# Mutating a minibinder against a trafficking protein particle complex subunit

The target, a trafficking protein particle complex subunit from Saccharomycetales: MLYSIYITSRSGSLLYQKDFKTINSPITKQRSNDYLVIASTLHGVHAIASKLTPPDAVHNYQKAKTLANSNRTGLREIATSQFKIFMNQTVTGIKIIVFASPDMDETKFAPIYDKIYEHYCNYVLKNPFYQLDMPIRCQLFDTHLNSVVAGCNV

The starting binder, 76 residues long: GLFSRDEFDDLFEKLRGVIKENEVKIVFAYDNLDDPADTLIKILAAGAIAFIFKVKLSKEEYQELLKKAEEFIEEN

Modelled complex:
């Protein structure tokens, strides 16, 4: 089950945010309602984790994952007993951050992420009125994202 | 990390308490082969969760955690 999504620019600006489902948990009832704070905090943790990863460990990881996208280096997941946070940085440097249920594993999430990224490319990046690193206000992206999430949140 | 325990004692124990009370488990998706860096990443992730969900971590404490992480990067 997917709870919410955040898309951040290379610099950590919030480009897109959407809530799909409320997490019914005591810890999440105290959550900050400032989406900018949430996005900047998670962007910062991912950035620092990337700086802490030795360059030769990155290189060896990419060789071992030759079938896997290079976007899978660094901090990929923060798991709690109540939710998980998946973090994926694209080749252009934006981050797609997804809150999900604790039972969501990488095998289930990977194809879902691939569809979200496909829709981002097709309905945001290929939109002639979209300027790179500006807030995403693309109705077709919203529609197709909701369809992906509806298929996962049955 | 391998920062002095004395420099992190109070903050580290607070984060341990937050992790235990809220059943927070930090999973780094892949082993970095460097235990000090892996430990620091887990602590940063726990601090971020505690800060976002306002669970016994102030903005000042979170900023101090970030400063310690930056000092570790510069030293290694």
């Amino acid at each position: 089950m997917l709870y919410s999504i955040y898309i951040t620019s290379r610099s950590g600006s919030l480009l897109y945010q959407k809530d799909f489902k409320t997490i019914n948990s005591p810890i999440t009832k105290q959550r900050s309602n400032d989406y900018l704070v949430i996005a900047s905090t998670l962007h910062g943790v991912h950035a620092i984790a990337s700086k802490l990863t030795p360059p030769d460990a990155v290189h060896n990881y990419q060789k071992a994952k030759t079938l896997a996208n290079s976007n899978r280096t660094g901090l990929r997941e923060i798991a709690t007993s109540q939710f998980k946070i998946f973090m994926n940085q694209t080749v252009t440097g934006i981050k797609i951050i997804v809150f999900a249920s604790p039972d969501m594993d990488e095998t289930k999430f990977a194809p879902i992420y691939d569809k979200i990224y496909e829709h981002y490319c097709n309905y945001v990046l290929k939109n002639p009125f979209y300027q790179l690193d500006m807030p995403i206000r693309c109705q077709l992206f919203d529609t197709h994202l909701n369809s992906v999430v509806a298929g996962c949140n049955v | 990390g391998l920062f002095s325990r004395d420099e992190f004692d109070d903050l580290f124990e607070k984060l341990r308490g937050v992790i235990k009370e809220n059943e927070v488990k930090i999973v780094f998706a892949y082993d970095n082969l460097d235990d000090p860096a892996d430990t620091l990443i887990k602590i940063l992730a726990a601090g971020a969760i505690a800060f976002i969900f306002k669970v016994k971590l102030s903005k000042e404490e979170y900023q101090e955690l970030l400063k310690k992480a930056e000092e570790f990067i510069e030293e290694n």

The site combined a strand edge with a largely hydrophobic helical surface. The binder's strand paired with that edge at target Ala79, while its second helix lay against target residues including Ile38, Leu42, Leu52, Leu75 and Ile78.

All structures and outcomes here were computed, with no experimental confirmation. Each round mutated the incumbent, the best binder design so far.

## Round 1: glutamate 23 to asparagine

The predicted verdict on asparagine 23 was inconsequential. The loop glutamate had rested against target Ser81, whereas asparagine only grazed it and its neighbours, suggesting that this packing mattered little. The starting design stayed.

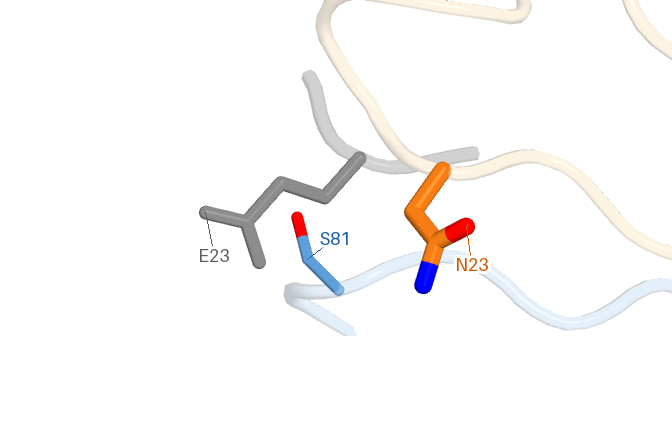
Glutamate 23 to asparagine near target Ser81, with the old side chain gray (overlaid on the new pose), the new orange and the target blue. Throughout, dashed lines are the polar contacts of just the one model drawn; the text follows the consensus of the predictions, so the two can differ.

## Round 2: asparagine 22 to tyrosine

The Tyr22 variant was predicted to bind better and became the incumbent. Asparagine, in the first helix, had scarcely reached the target. Tyrosine packed against target Ile27 and Gln82, and its backbone hydrogen-bonded to target Ser81. The larger ring plausibly bridged a gap and settled the backbone.

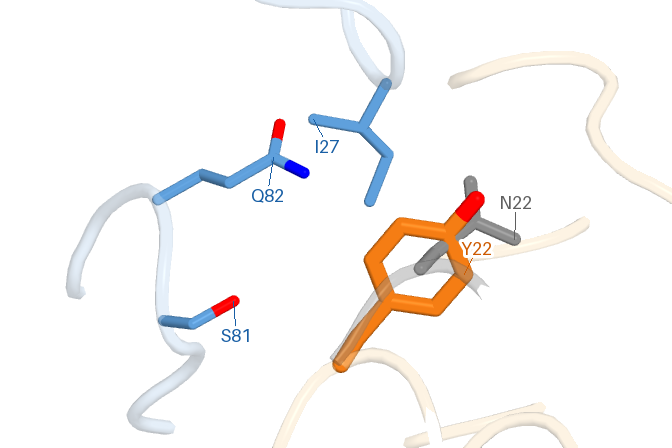
Asparagine 22 to tyrosine beside target Ile27, Ser81 and Gln82.

## Round 3: leucine 44 to isoleucine, isoleucine 52 to methionine, phenylalanine 53 to valine

Prediction placed this triple mutant below the incumbent. Binder residue 44 shifted from target Ile48 to Val45, and residue 52 lost its backbone hydrogen bond to target Ser32. Valine 53 kept target Phe83 but gave up Ile27, Thr28 and Arg31. Losing the ring may have hurt, but no mutation was isolated.

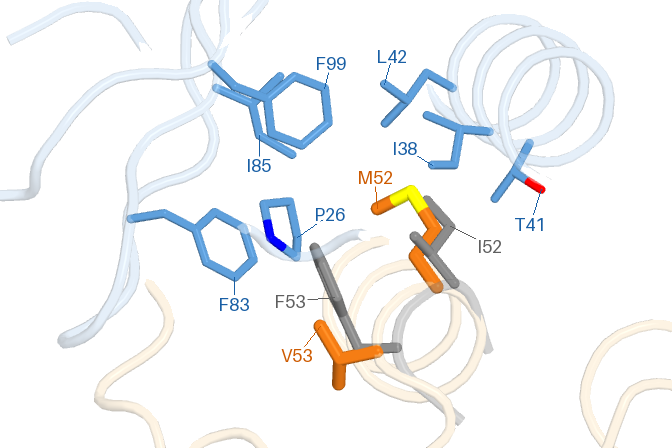
Isoleucine 52 to methionine and phenylalanine 53 to valine among target Ile38, Thr41, Leu42 and Phe83.

## Round 4: aspartate 31 to glutamate

As modelled, the Glu31 variant was as good a binder as the incumbent, which stayed. Neither acidic side chain made lasting contact with the target from this loop.

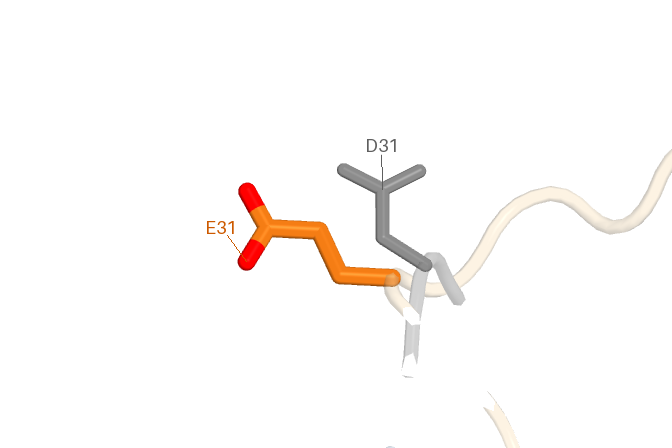
Aspartate 31 to glutamate, with no target residue near enough to draw.

## Round 5: valine 27 to leucine, phenylalanine 51 to methionine, lysine 54 to isoleucine

The computed verdict on this combination was strongly detrimental. Leucine preserved the strand pairing, methionine traded target Val37 for Thr41, and isoleucine lost lysine's packing against target Gln30 and Ser32. Binder Ile52 and Phe53 also shed contacts, suggesting a disturbed helix end, though no single mutation could be blamed.

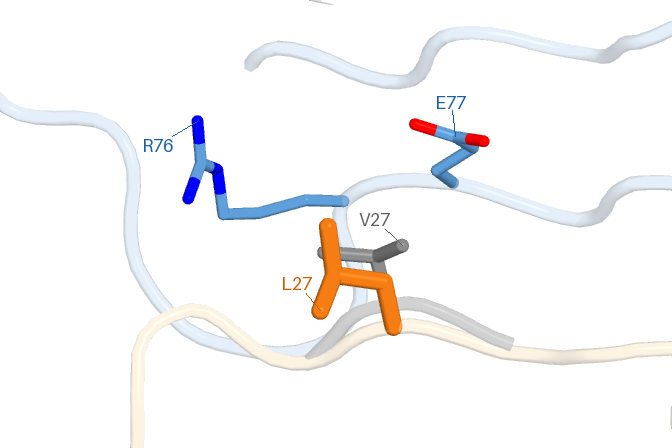
Valine 27 to leucine beside target Arg76 and Glu77.

## Round 6: valine 27 to threonine

The Thr27 variant was expected to bind about equally and was not kept. Both residues hydrogen-bonded to the backbone of target Arg76 and Glu77 and leaned on the latter. Threonine shares valine's branched shape, which suits a strand.

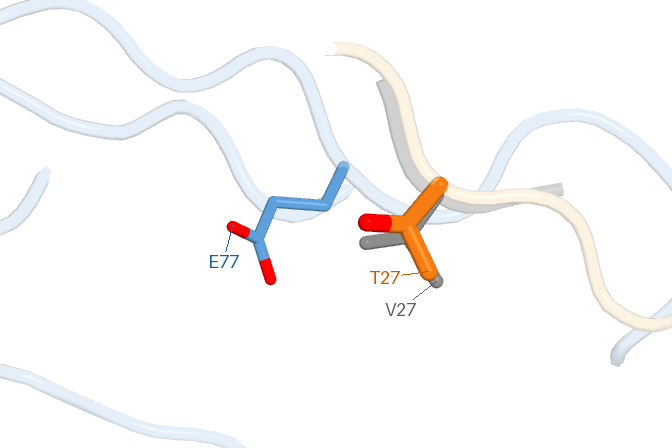
Valine 27 to threonine beside target Glu77.

## Round 7: phenylalanine 51 to tryptophan

Prediction placed tryptophan 51 level with the incumbent, so phenylalanine stayed. The larger ring retained target Val37 and also reached Thr41, without evident benefit.

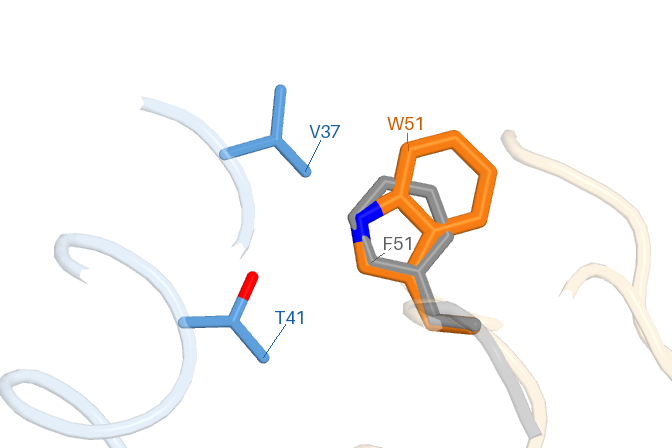
Phenylalanine 51 to tryptophan beside target Val37 and Thr41.

## Round 8: alanine 29 to glycine

The Gly29 variant matched the incumbent in predicted binding and was set aside. Removing the methyl group cost packing against target Thr73 and Gly74, but the backbone hydrogen bond to Gly74 survived and perhaps mattered more.

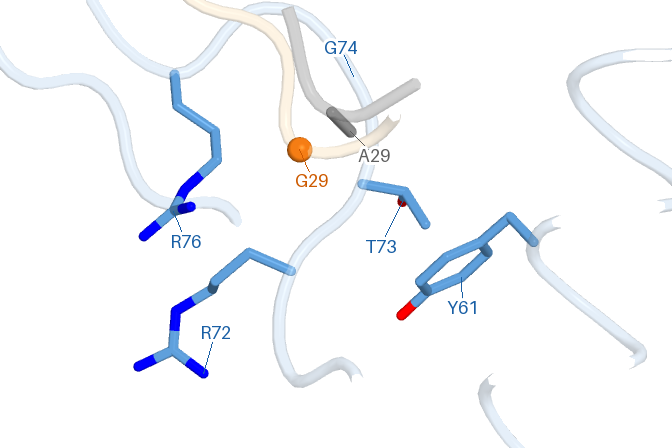
Alanine 29 to glycine near target Thr73, Gly74 and Arg76.

## Round 9: glutamate 23 to proline, lysine 25 to alanine, isoleucine 41 to tyrosine

These mutations were computed to be severely detrimental, and the binder could not be reliably placed. Previously, its Glu23 had touched target Ser81, Lys25 had paired with target Ala79, and Ile41 had nestled among target Ala49, Leu52 and Leu75. Crowding by tyrosine or strain from proline was possible, but unproven.

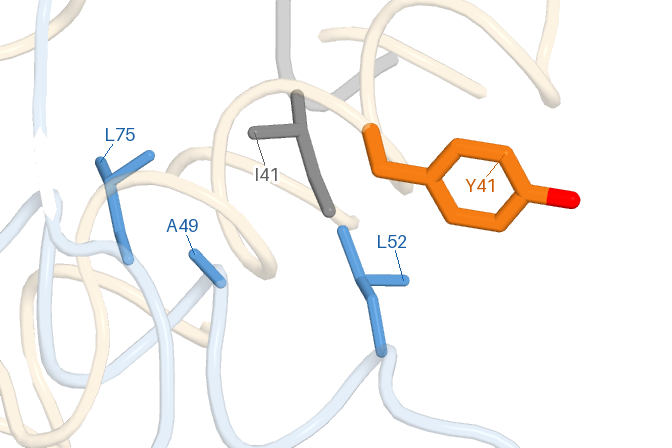
Isoleucine 41 to tyrosine, overlaid on the earlier pose, with target Ala49, Leu52 and Leu75.

## Round 10: phenylalanine 51 to isoleucine

The Ile51 variant was predicted to bind worse. Isoleucine only skimmed target Val37, where the ring had packed, and binder Ile52 lost target Thr41. Since tryptophan had been tolerated, this position seemed to need the reach of a broad side chain.

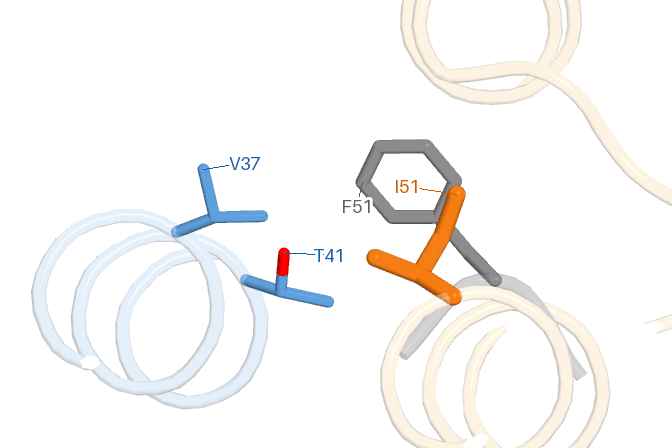
Phenylalanine 51 to isoleucine near target Val37 and Thr41.

## Round 11: phenylalanine 28 to histidine

Modelling put histidine 28 level with the incumbent, which remained. Phenylalanine had packed against target Ala49, Thr53, Gly74 and Leu75, while the smaller, more polar ring made only glancing contact. The contacts did not explain why this cost so little.

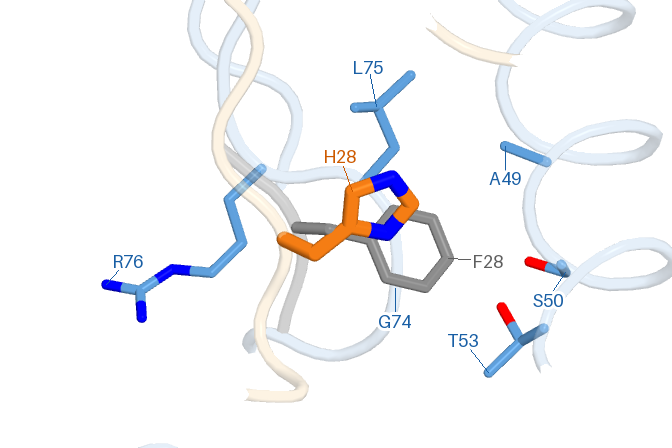
Phenylalanine 28 to histidine among target Ala49, Thr53, Gly74 and Leu75.

## Round 12: glutamate 23 to proline, leucine 66 to phenylalanine, glutamate 70 to valine

This variant was a far worse predicted binder than the incumbent, with no trustworthy placement. Binder Glu23 had rested on target Ser81, while Leu66 and Glu70 had merely brushed the target around Ile48. Proline 23, shared with round 9, was a suspect but was never tested alone.

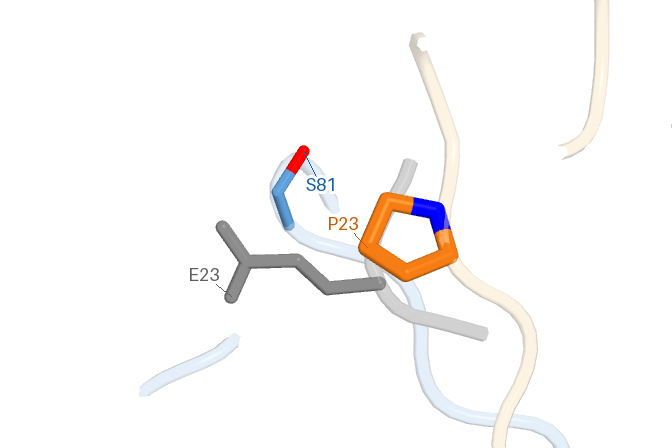
Glutamate 23 to proline near target Ser81.

## Round 13: lysine 54 to proline

The predicted verdict on proline 54 was strongly detrimental. Lysine had lain against target Gln30 and Ser32, and the mutant gave no dependable complex. Proline may have both removed that packing and distorted the loop leaving the binder's second helix.

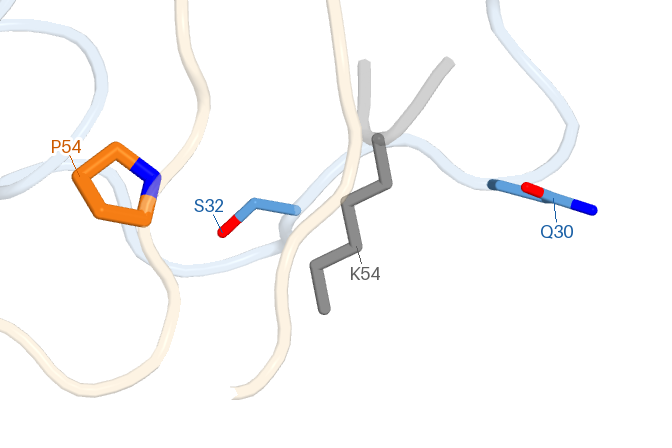
Lysine 54 to proline, overlaid on the earlier pose, with target Gln30 and Ser32.

## Round 14: isoleucine 41 to valine, phenylalanine 51 to tryptophan, phenylalanine 53 to leucine

This combination was expected to bind worse. Valine lost target Leu52, and leucine retained only target Phe83. Tryptophan again covered target Val37 and Thr41 and had been neutral alone, so the two shrunken side chains were the likelier causes.

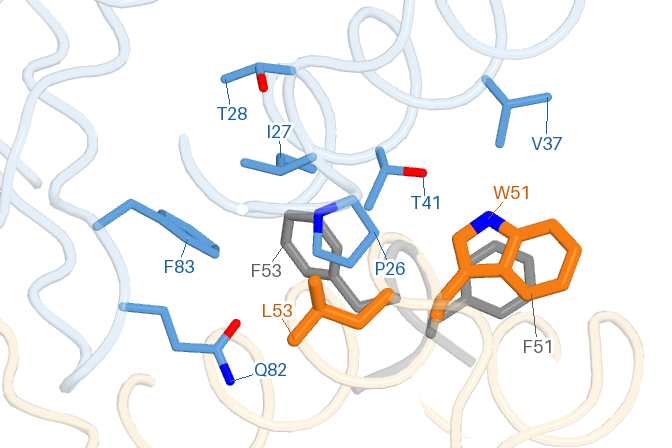
Phenylalanine 53 to leucine and phenylalanine 51 to tryptophan near target Ile27, Val37, Thr41 and Phe83.

## Round 15: phenylalanine 28 to tyrosine

Prediction placed tyrosine 28 level with the incumbent, and it was not adopted. It kept the ring's packing and added hydrogen bonds to target Thr53 and the Ala49 backbone. These may only have repaid the cost of taking a hydroxyl out of water.

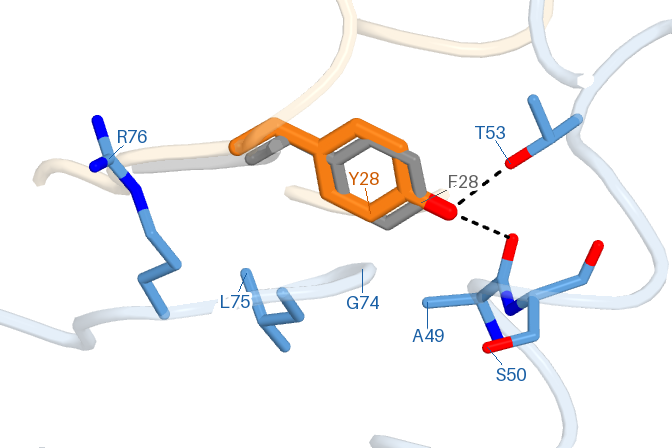
Phenylalanine 28 to tyrosine among target Ala49, Thr53, Gly74 and Leu75.

## Round 16: valine 55 to glutamine

As modelled, the Gln55 variant bound as well as the incumbent, which stayed. Both side chains lay against target Ile27, so this loop contact apparently tolerated a polar residue.

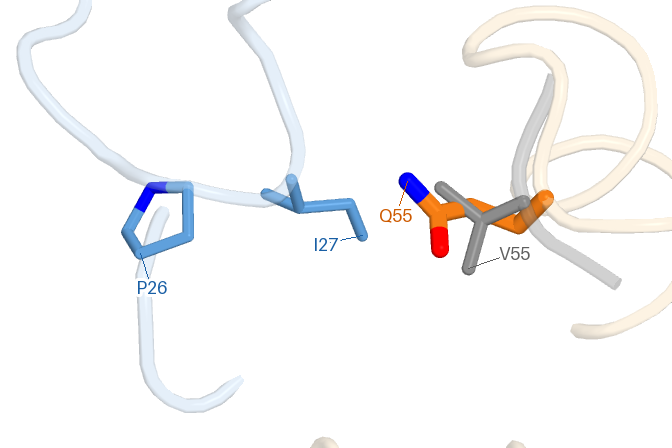
Valine 55 to glutamine beside target Pro26 and Ile27.

## Round 17: valine 27 to threonine, phenylalanine 28 to leucine, leucine 33 to tyrosine

The computed verdict on this trio was beneficial, and all three entered the incumbent. Threonine preserved the strand pairing, while leucine 28 kept only target Leu75. Where leucine 33 had hardly reached target Pro54, tyrosine packed against target Leu52, Thr53 and Pro54 and hydrogen-bonded to Thr53. This new patch was a plausible explanation, but the mutations at 28 and 33 were never separated.

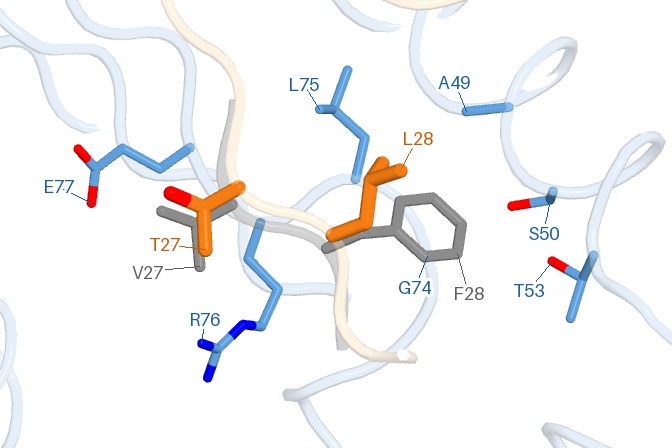
Valine 27 to threonine and phenylalanine 28 to leucine near target Thr53, Leu75, Arg76 and Glu77.

## Round 18: alanine 45 to phenylalanine

The Phe45 variant was predicted to bind far worse and was discarded. Alanine had sat against target Ile78. The ring added target Val45 and Leu75, but binder Ile26 and Ile41 both lost their hold on that leucine, suggesting that the bulk wedged apart a snug interface.

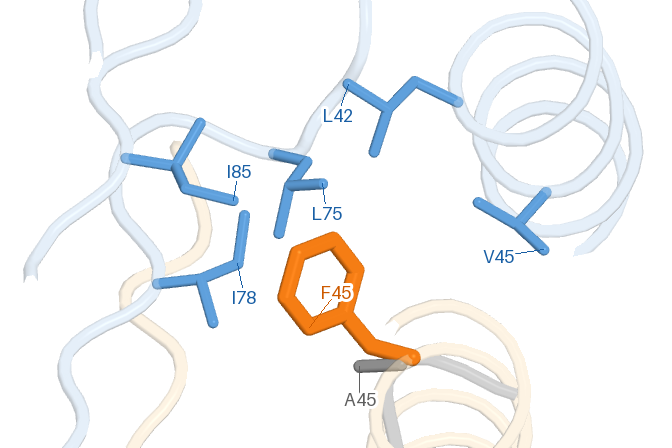
Alanine 45 to phenylalanine among target Val45, Leu75 and Ile78.

## The final design and what the target favored

The best design came from round 17: GLFSRDEFDDLFEKLRGVIKEYEVKITLAYDNYDDPADTLIKILAAGAIAFIFKVKLSKEEYQELLKKAEEFIEEN

It carried Tyr22, Thr27, Leu28 and Tyr33, and was predicted to bind far better than the start, with a confidently modelled interface.

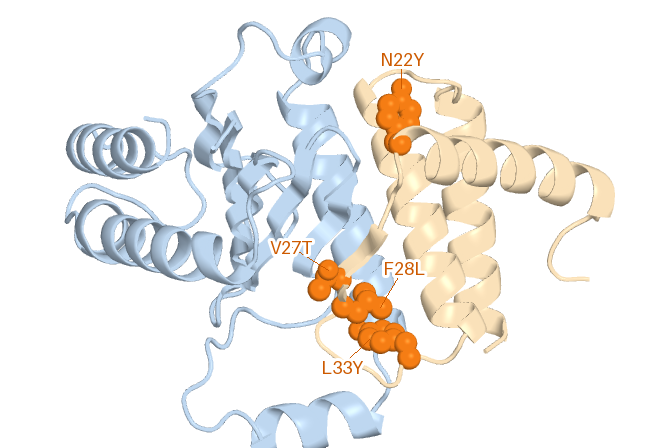
The final complex, with the target pale blue, the binder pale orange and the mutated side chains as orange spheres.

The predictions favored a binder strand and adjoining loop that paired with the target's backbone through positions 25, 27 and 29, with some freedom of side chain from 27 to 29. Beside them, the binder's second helix supplied a hydrophobic face: isoleucine at 41 and 52, a small residue at 45, and aromatic rings at 51 and 53. The evidence for 41, 52 and 53 came only from combined mutations.

Predicted gains came with tyrosines where the binder had scarcely reached the target, at 22 and, alongside Thr27 and Leu28, at 33. The predictions disfavored bulk at 45, isoleucine at 51, proline at 54, and combinations that shrank 53 or put proline at 23. Extra contacts alone were no guarantee of a better design.